# Mutating a minibinder against a Bacteroidales pyrophosphokinase

## The starting design

The starting design is a 94-residue minibinder that lays three strands and their neighboring loops against its target, 2-amino-4-hydroxy-6-hydroxymethyldihydropteridine pyrophosphokinase from Bacteroidales. Every structure and effect described here is a computed prediction, not a measurement.

Target sequence: MSHTVFLAFGSNLGNRKENLSRALELLKHEGLKPVSVSLPVITAPEGFESSNQFLNSAAIFTTESSPFEVLKITQRIERTLGRMQKSHDGIYHDRTMDIDILFYDNETINTPELTIPHPKIAERLFVLRPLCEIAPLFRHPITGKTIRELLDSACRQ

Starting binder: MTQDEIIKKAFLKLAEIIKEKIGLEIKKLEISEPIGDLYQLRVYFKNSDLVVSVIYDAKTKSANFLQRGSKDVKELDKEEIFKDINEIIEELKK

Structure prediction before any mutation:
Amino acid sequence: MSHTVFLAFGSNLGNRKENLSRALELLKHEGLKPVSVSLPVITAPEGFESSNQFLNSAAIFTTESSPFEVLKITQRIERTLGRMQKSHDGIYHDRTMDIDILFYDNETINTPELTIPHPKIAERLFVLRPLCEIAPLFRHPITGKTIRELLDSACRQ
Amino acid sequence: MTQDEIIKKAFLKLAEIIKEKIGLEIKKLEISEPIGDLYQLRVYFKNSDLVVSVIYDAKTKSANFLQRGSKDVKELDKEEIFKDINEIIEELKK
Repeated sequence: MSHTVFLAFGSNLGNRKENLSRALELLKHEGLKPVSVSLPVITAPEGFESSNQFLNSAAIFTTESSPFEVLKITQRIERTLGRMQKSHDGIYHDRTMDIDILFYDNETINTPELTIPHPKIAERLFVLRPLCEIAPLFRHPITGKTIRELLDSACRQ
Repeated sequence: MTQDEIIKKAFLKLAEIIKEKIGLEIKKLEISEPIGDLYQLRVYFKNSDLVVSVIYDAKTKSANFLQRGSKDVKELDKEEIFKDINEIIEELKK
């Protein structure tokens, strides 16, 4: 049976647009087929000329995988992309690609290993802005607010 | 024509097919810049919360499709949409 899953992407290391493209390819290979992808937002960190610009995007996929299978898939892809980018000190803690599950259909899941909807959506402009581009009228299943309404509320803060 | 031009033109033709099948007037079309080989179309309709989202993958020549909103509208057939977009693209290449 086909389900709809919303993912958020974050990258602050390497070629960030290529990292997104690779993440989308890997997700498709695992059966998460994209139907809408936001234009990535790229920002400079704190106005300093670091090479560590942030890329944020959101996307909607169709899948036959369960929410927990999706979690395993995203975790595996994060590890795969992390191994393709190495730091000079051998540490892989920088974020080649973070992948967060935002929504899965209109379901609510609250377990130690998986919380859906993502608990921080309403607080994160770097999630709300790209998500609002692709799904402004989607209603958060707990609050009943549209993504547009959540973004407007977050911007007043 | 370039690949970008062919696919964007194909999306315009596909949107008309979608409009005809849905039976609602189009409010807005969004055809965004591609991300890698993924080309996107979103179709919004007047006086409805209906959205039809299409991604065409130019590398694999495959498509994915999602129809969200309004319960009173006939569901589009994914296989027909996939066939339609590929036929349009092949015709435009001639």

Binder residues I35, Q40, R42, I55, N64 and L66 line up along the target strand running from K33 to V37, and R42 also forms a salt bridge with target E133. On an adjacent target helix, L24 meets binder L38, while E25 pairs with binder K59 but lies near the like-charged binder D37. Target K28 is held by binder D57, T60 and S62.

Each step mutates the working design, meaning the best one so far.

## Step 1: V54L

Should V54L be made, recognition of the target is predicted to improve. Both valine and leucine at this third-strand position only graze target V35, so direct contact does not explain the gain. Binder D37 no longer sits close to target E25, which may ease repulsion. V54L is carried forward.

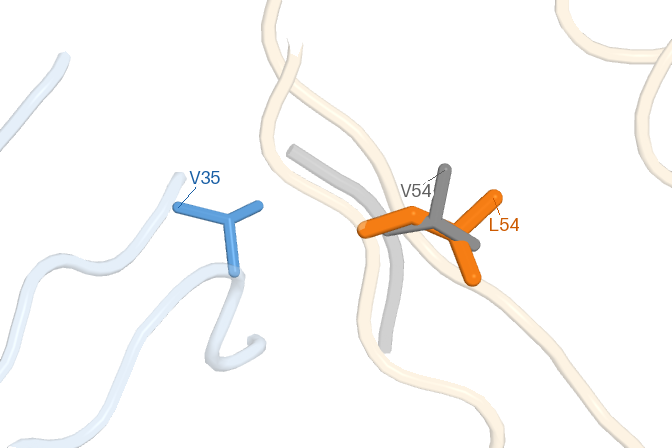
V54L near target V35, with the old side chain gray, the new one orange and the target blue. These views use one predicted model apiece and draw its polar contacts as dashes; the text goes by what most predictions agree on, which may be fewer bonds.

## Step 2: G36E and R68T

The variant with G36E and R68T shows essentially no change in predicted affinity. The new loop glutamate packs against target S21 and hydrogen-bonds to it, while threonine on the fourth strand gives up arginine's faint contact with target F6 and F138. Packing also lapses between binder L38 and target L24, and between binder N64 and target K33. Gains and losses may cancel, and neither mutation is kept.

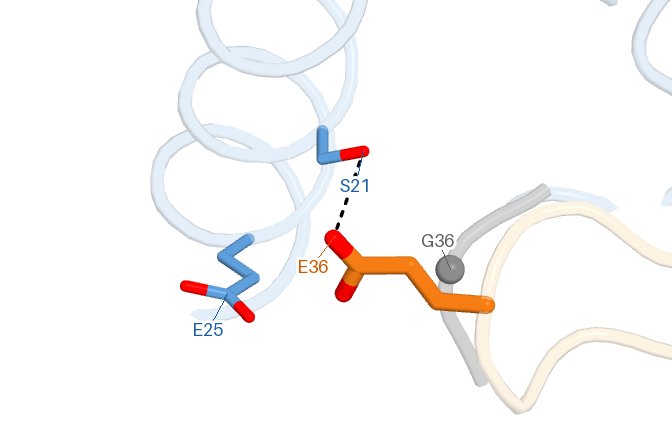
G36E with target S21 and E25.

## Step 3: I17V

With I17V, binding is expected to be on par with the working design. Neither side chain, in the binder's first helix, has a lasting contact with the target, so removing a methyl group probably matters little. I17 stays.

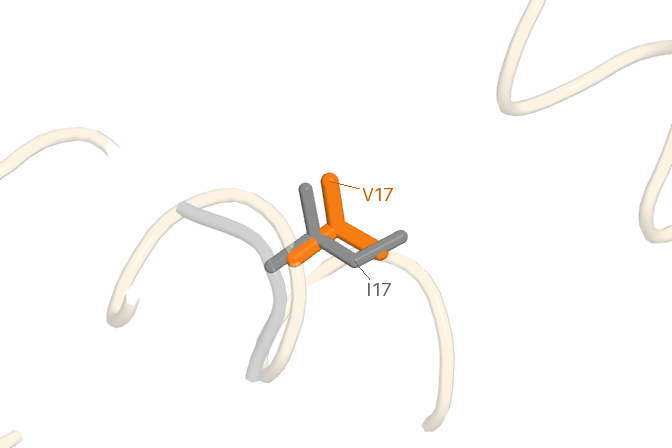
I17V, with no target residue near enough to draw.

## Step 4: I55V

If I55V is made, modelled recognition remains about the same. On the third strand, the shorter valine still covers target P34 and V35 but lets go of S36. Binder R68 gains a hydrogen bond to the backbone of target I134, possibly compensating. The working design is unchanged.

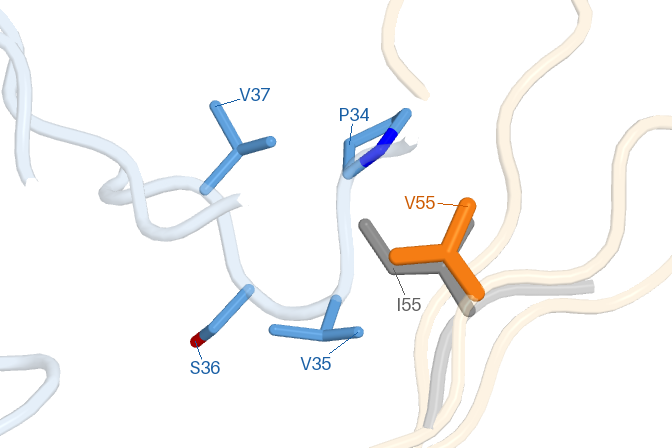
I55V beside target P34, V35, S36 and V37.

## Step 5: L54I and R68L

Pairing L54I with R68L leaves computed affinity roughly where it was. Residue 54 still only brushes target V35, whereas L68 now settles against target F6 and F138, a natural hydrophobic match. Binder Y44 and D49 pick up contacts with target E133 and L137, respectively, but binder N64 stops packing against target K33. New contacts need not add up to an advantage, and both mutations are dropped.

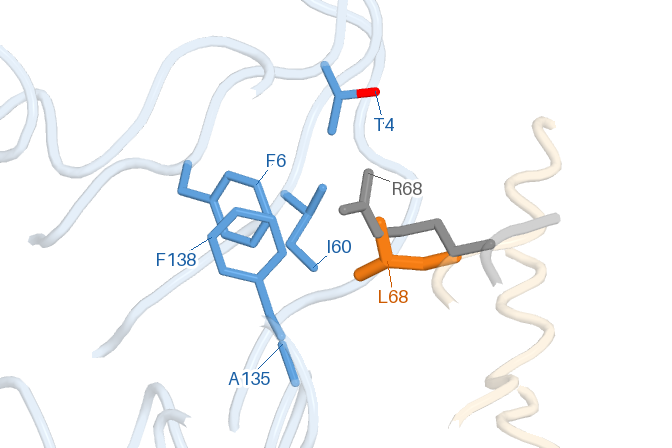
R68L among target T4, F6, I60, A135 and F138.

## Step 6: Q40R

The Q40R binder is predicted to be far looser than the working design. Glutamine on the second strand rests on target V37 and hydrogen-bonds to its backbone. Arginine does both and also bonds to the backbone of target S38, so the contacts do not explain the loss. One possibility is the cost of partly burying a positive charge near binder R42. Q40 stays.

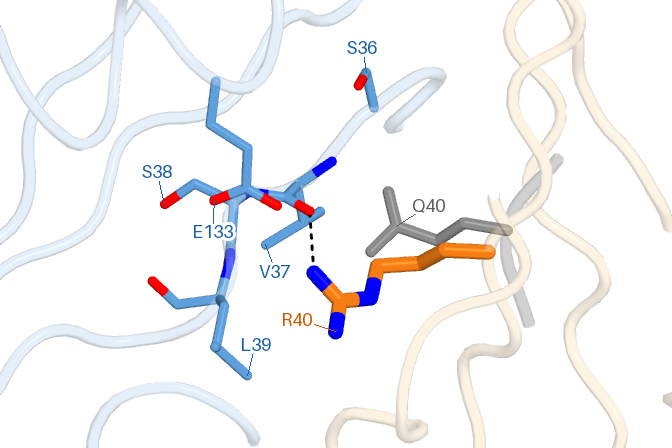
Q40R with target S36, V37, S38, L39 and E133.

## Step 7: N64E

Should N64E be made, recognition is expected to deteriorate. Asparagine on the fourth strand hydrogen-bonds to target T62 and the K33 backbone, and packs against target K33 and V35. Glutamate keeps only the K33 packing and adds a salt bridge to that lysine. A carboxylate cannot donate hydrogen bonds as an amide can, and the charge pair seems a poor trade. N64 is retained.

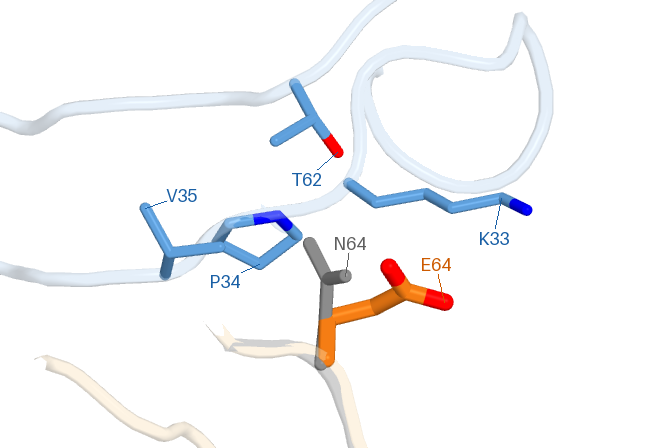
N64E with target K33, P34, V35 and T62.

## Step 8: R42D

Variant R42D shows a loss in predicted affinity. Arginine reaches from the second strand to hydrogen-bond with target S36, pair with E133 and lean on I134. The short aspartate only skims S36. The lost reach and a charge that no longer complements target E133 probably both contribute, and R42 stays.

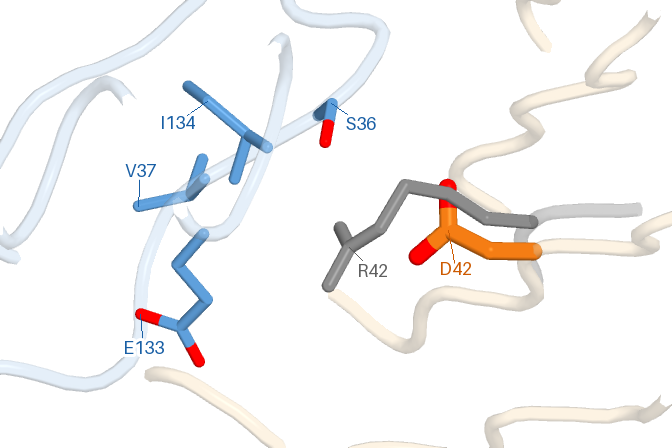
R42D facing target S36, V37, E133 and I134.

## Step 9: N64D

With N64D, binding is modelled as looser than in the working design. Aspartate still touches target K33 but loses asparagine's hydrogen bonds and its packing against target V35. Because the two side chains are nearly the same size, this suggests that the amide itself matters. The mutation is discarded.

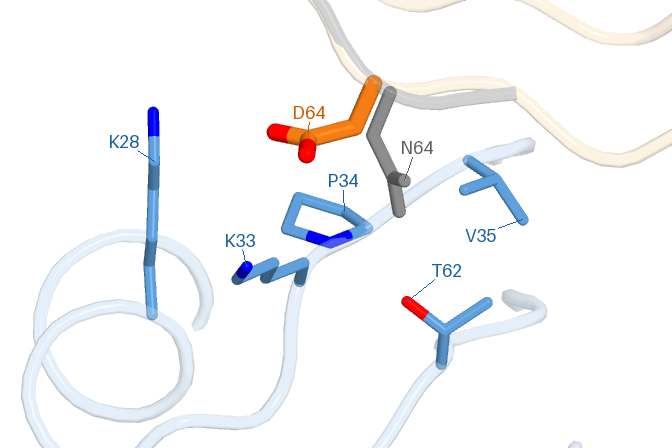
N64D with target K28, K33, P34, V35 and T62.

## Step 10: Q40K

If Q40K is made, predicted recognition deteriorates sharply. Lysine preserves glutamine's contacts with target V37. Elsewhere, binder I35 gains packing against target S21 and L24 while binder N64 loses it against target K33, which hardly accounts for so large a drop. Since arginine fares similarly, a long, positive side chain appears unsuitable here. Q40 remains.

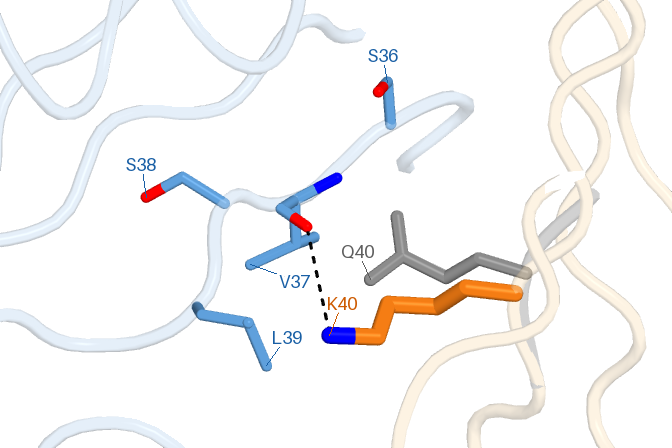
Q40K beside target S36, V37, S38 and L39.

## Step 11: L66K

Variant L66K loses computed affinity. Both side chains pack against target V35 from the fourth strand, so no missing contact explains it. Lysine, however, brings a charge to a nonpolar surface, where shedding water is probably costly. L66 is kept.

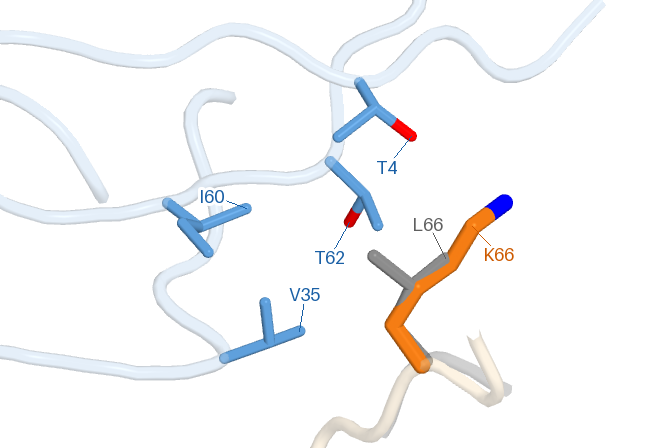
L66K among target T4, V35, I60 and T62.

## Step 12: L38R

The L38R binder is expected to hold more loosely than the working design. Arginine on the second strand maintains leucine's packing against target L24 and adds a salt bridge to target E25. The contacts alone would suggest a gain, so the site may simply prefer a nonpolar partner. The mutation is not adopted.

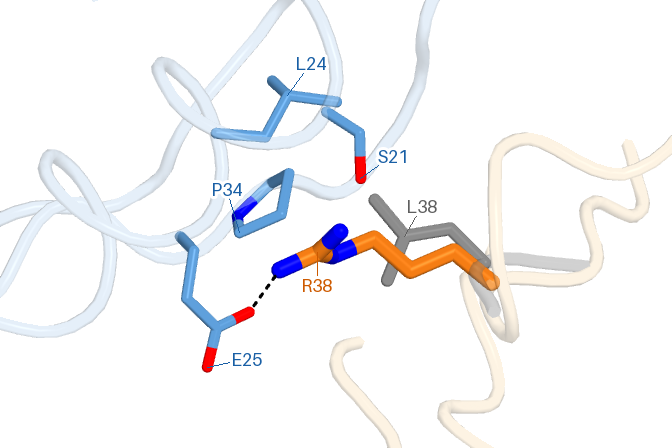
L38R with target S21, L24, E25 and P34.

## Step 13: I55V and S62D

Should I55V and S62D be made together, recognition is predicted to improve. V55 again keeps target P34 and V35 while releasing S36, and binder R42 stops packing against target I134. On the fourth strand, aspartate turns serine's hydrogen bond with target K28 into a salt bridge. I55V alone is about neutral in step 4, which points to S62D as the likely source, although the two may cooperate. Both join V54L in the working design.

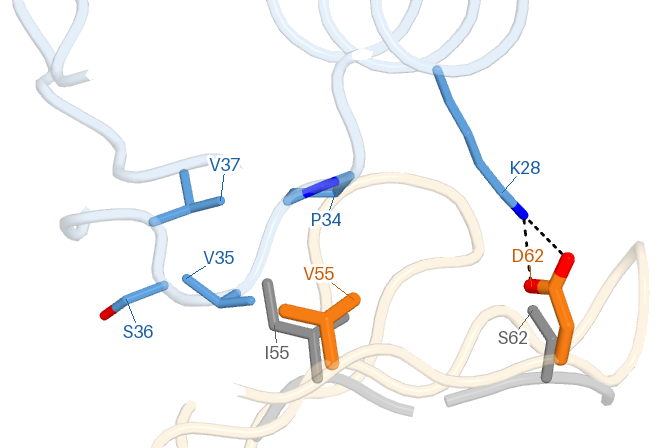
I55V and S62D with target K28 and P34 through V37.

## Step 14: D62M

Variant D62M brings a loss in modelled affinity. Uncharged methionine forfeits the salt bridge to target K28 and finds no stable partner. The links from binder K59 to target E25 and from binder T60 to target K28 also vanish, suggesting that aspartate helps seat the neighboring loop. D62 stays.

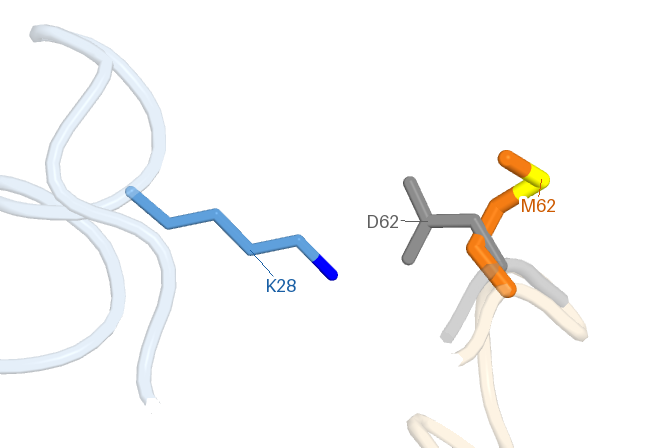
D62M near target K28.

## Step 15: V43I and N64D

With V43I and N64D, binding is predicted to be far looser than in the working design. Residue 43, on the second strand, has no persistent target contact in either form. D64 leaves target K33, V35 and T62 for P136, L137 and a salt bridge with R148, indicating a shifted pose. N64D is unfavorable alone in an earlier background, but this larger loss cannot be assigned to either mutation. Neither is kept.

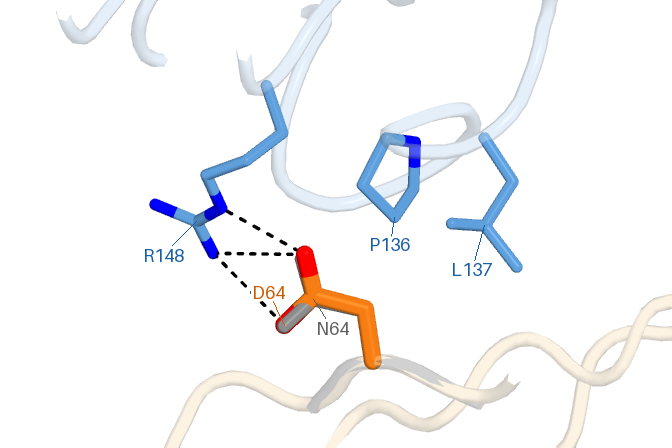
N64D with target P136, L137 and R148, the old binder overlaid on the new pose.

## Step 16: L38F

If L38F is made, recognition is expected to improve. Leucine packs only against target L24, whereas phenylalanine spans L24, E25, K28 and P34. The broad ring plausibly covers the nonpolar surface between helix and strand, including the carbon stems of the charged residues. Binder I35 and D57 also gain packing against target L24 and K28, respectively. L38F is carried forward.

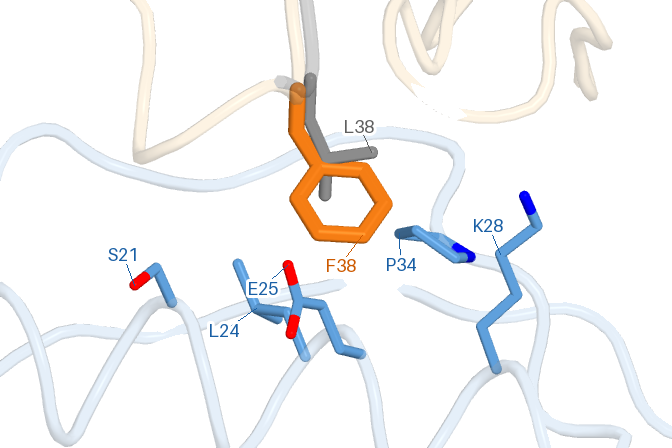
L38F with target S21, L24, E25, K28 and P34.

## Step 17: F38W

Variant F38W shows a loss in predicted affinity. Tryptophan keeps phenylalanine's partners, reaches target V37 and hydrogen-bonds to target E25. However, binder I35 loses its packing against target L20, S21 and L24, and binder D57 comes near the like-charged target E25. The larger ring seems to fit at its neighbors' expense, so F38 stays.

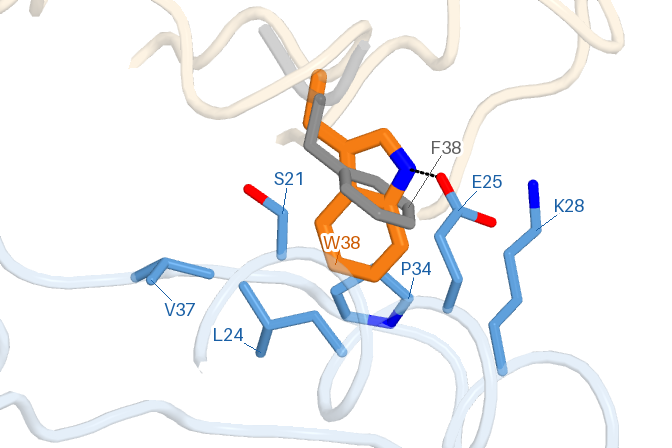
F38W with target S21, L24, E25, K28, P34 and V37.

## The final design

The best design carries L38F, V54L, I55V and S62D. It is predicted to be far better than the start, and its interface is modelled with confidence.

Final binder: MTQDEIIKKAFLKLAEIIKEKIGLEIKKLEISEPIGDFYQLRVYFKNSDLVVSLVYDAKTKDANFLQRGSKDVKELDKEEIFKDINEIIEELKK

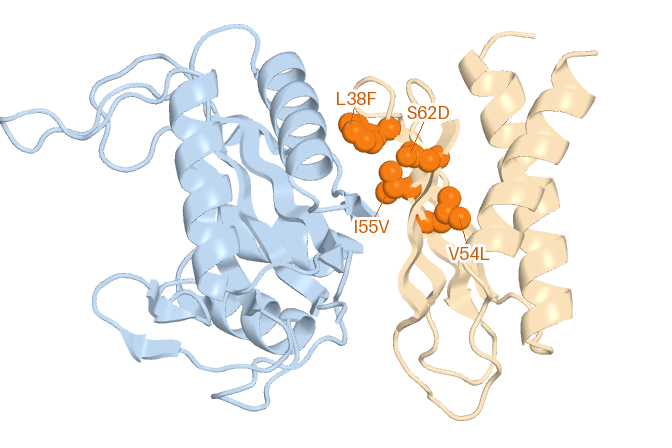
The final complex, with the target pale blue, the binder pale orange and the side chains that differ from the start as orange spheres.

## What this target wants from a binder

Along the target's K33 to V37 strand, the predictions favor neutral amides that hydrogen-bond to the backbone: binder Q40 and N64. They also favor nonpolar cover for target P34 and V35, from valine or isoleucine at binder position 55 and leucine at 66, and an arginine at 42 to reach target S36 and E133. Leucine is preferred to valine at binder position 54, apparently for indirect reasons.

At the target helix, they favor phenylalanine at binder position 38, with room for binder I35 to pack alongside. Charges suit this edge of the interface, where binder D57 and D62, supported by T60, engage target K28, and binder K59 pairs with target E25.

In the binder, the predictions disfavor positive charge at 38, 66 and especially 40, acidic residues at 42 and 64, methionine at 62 and tryptophan at 38. An extra salt bridge or hydrogen bond does not appear to repay the loss of a well-placed amide or of good nonpolar packing.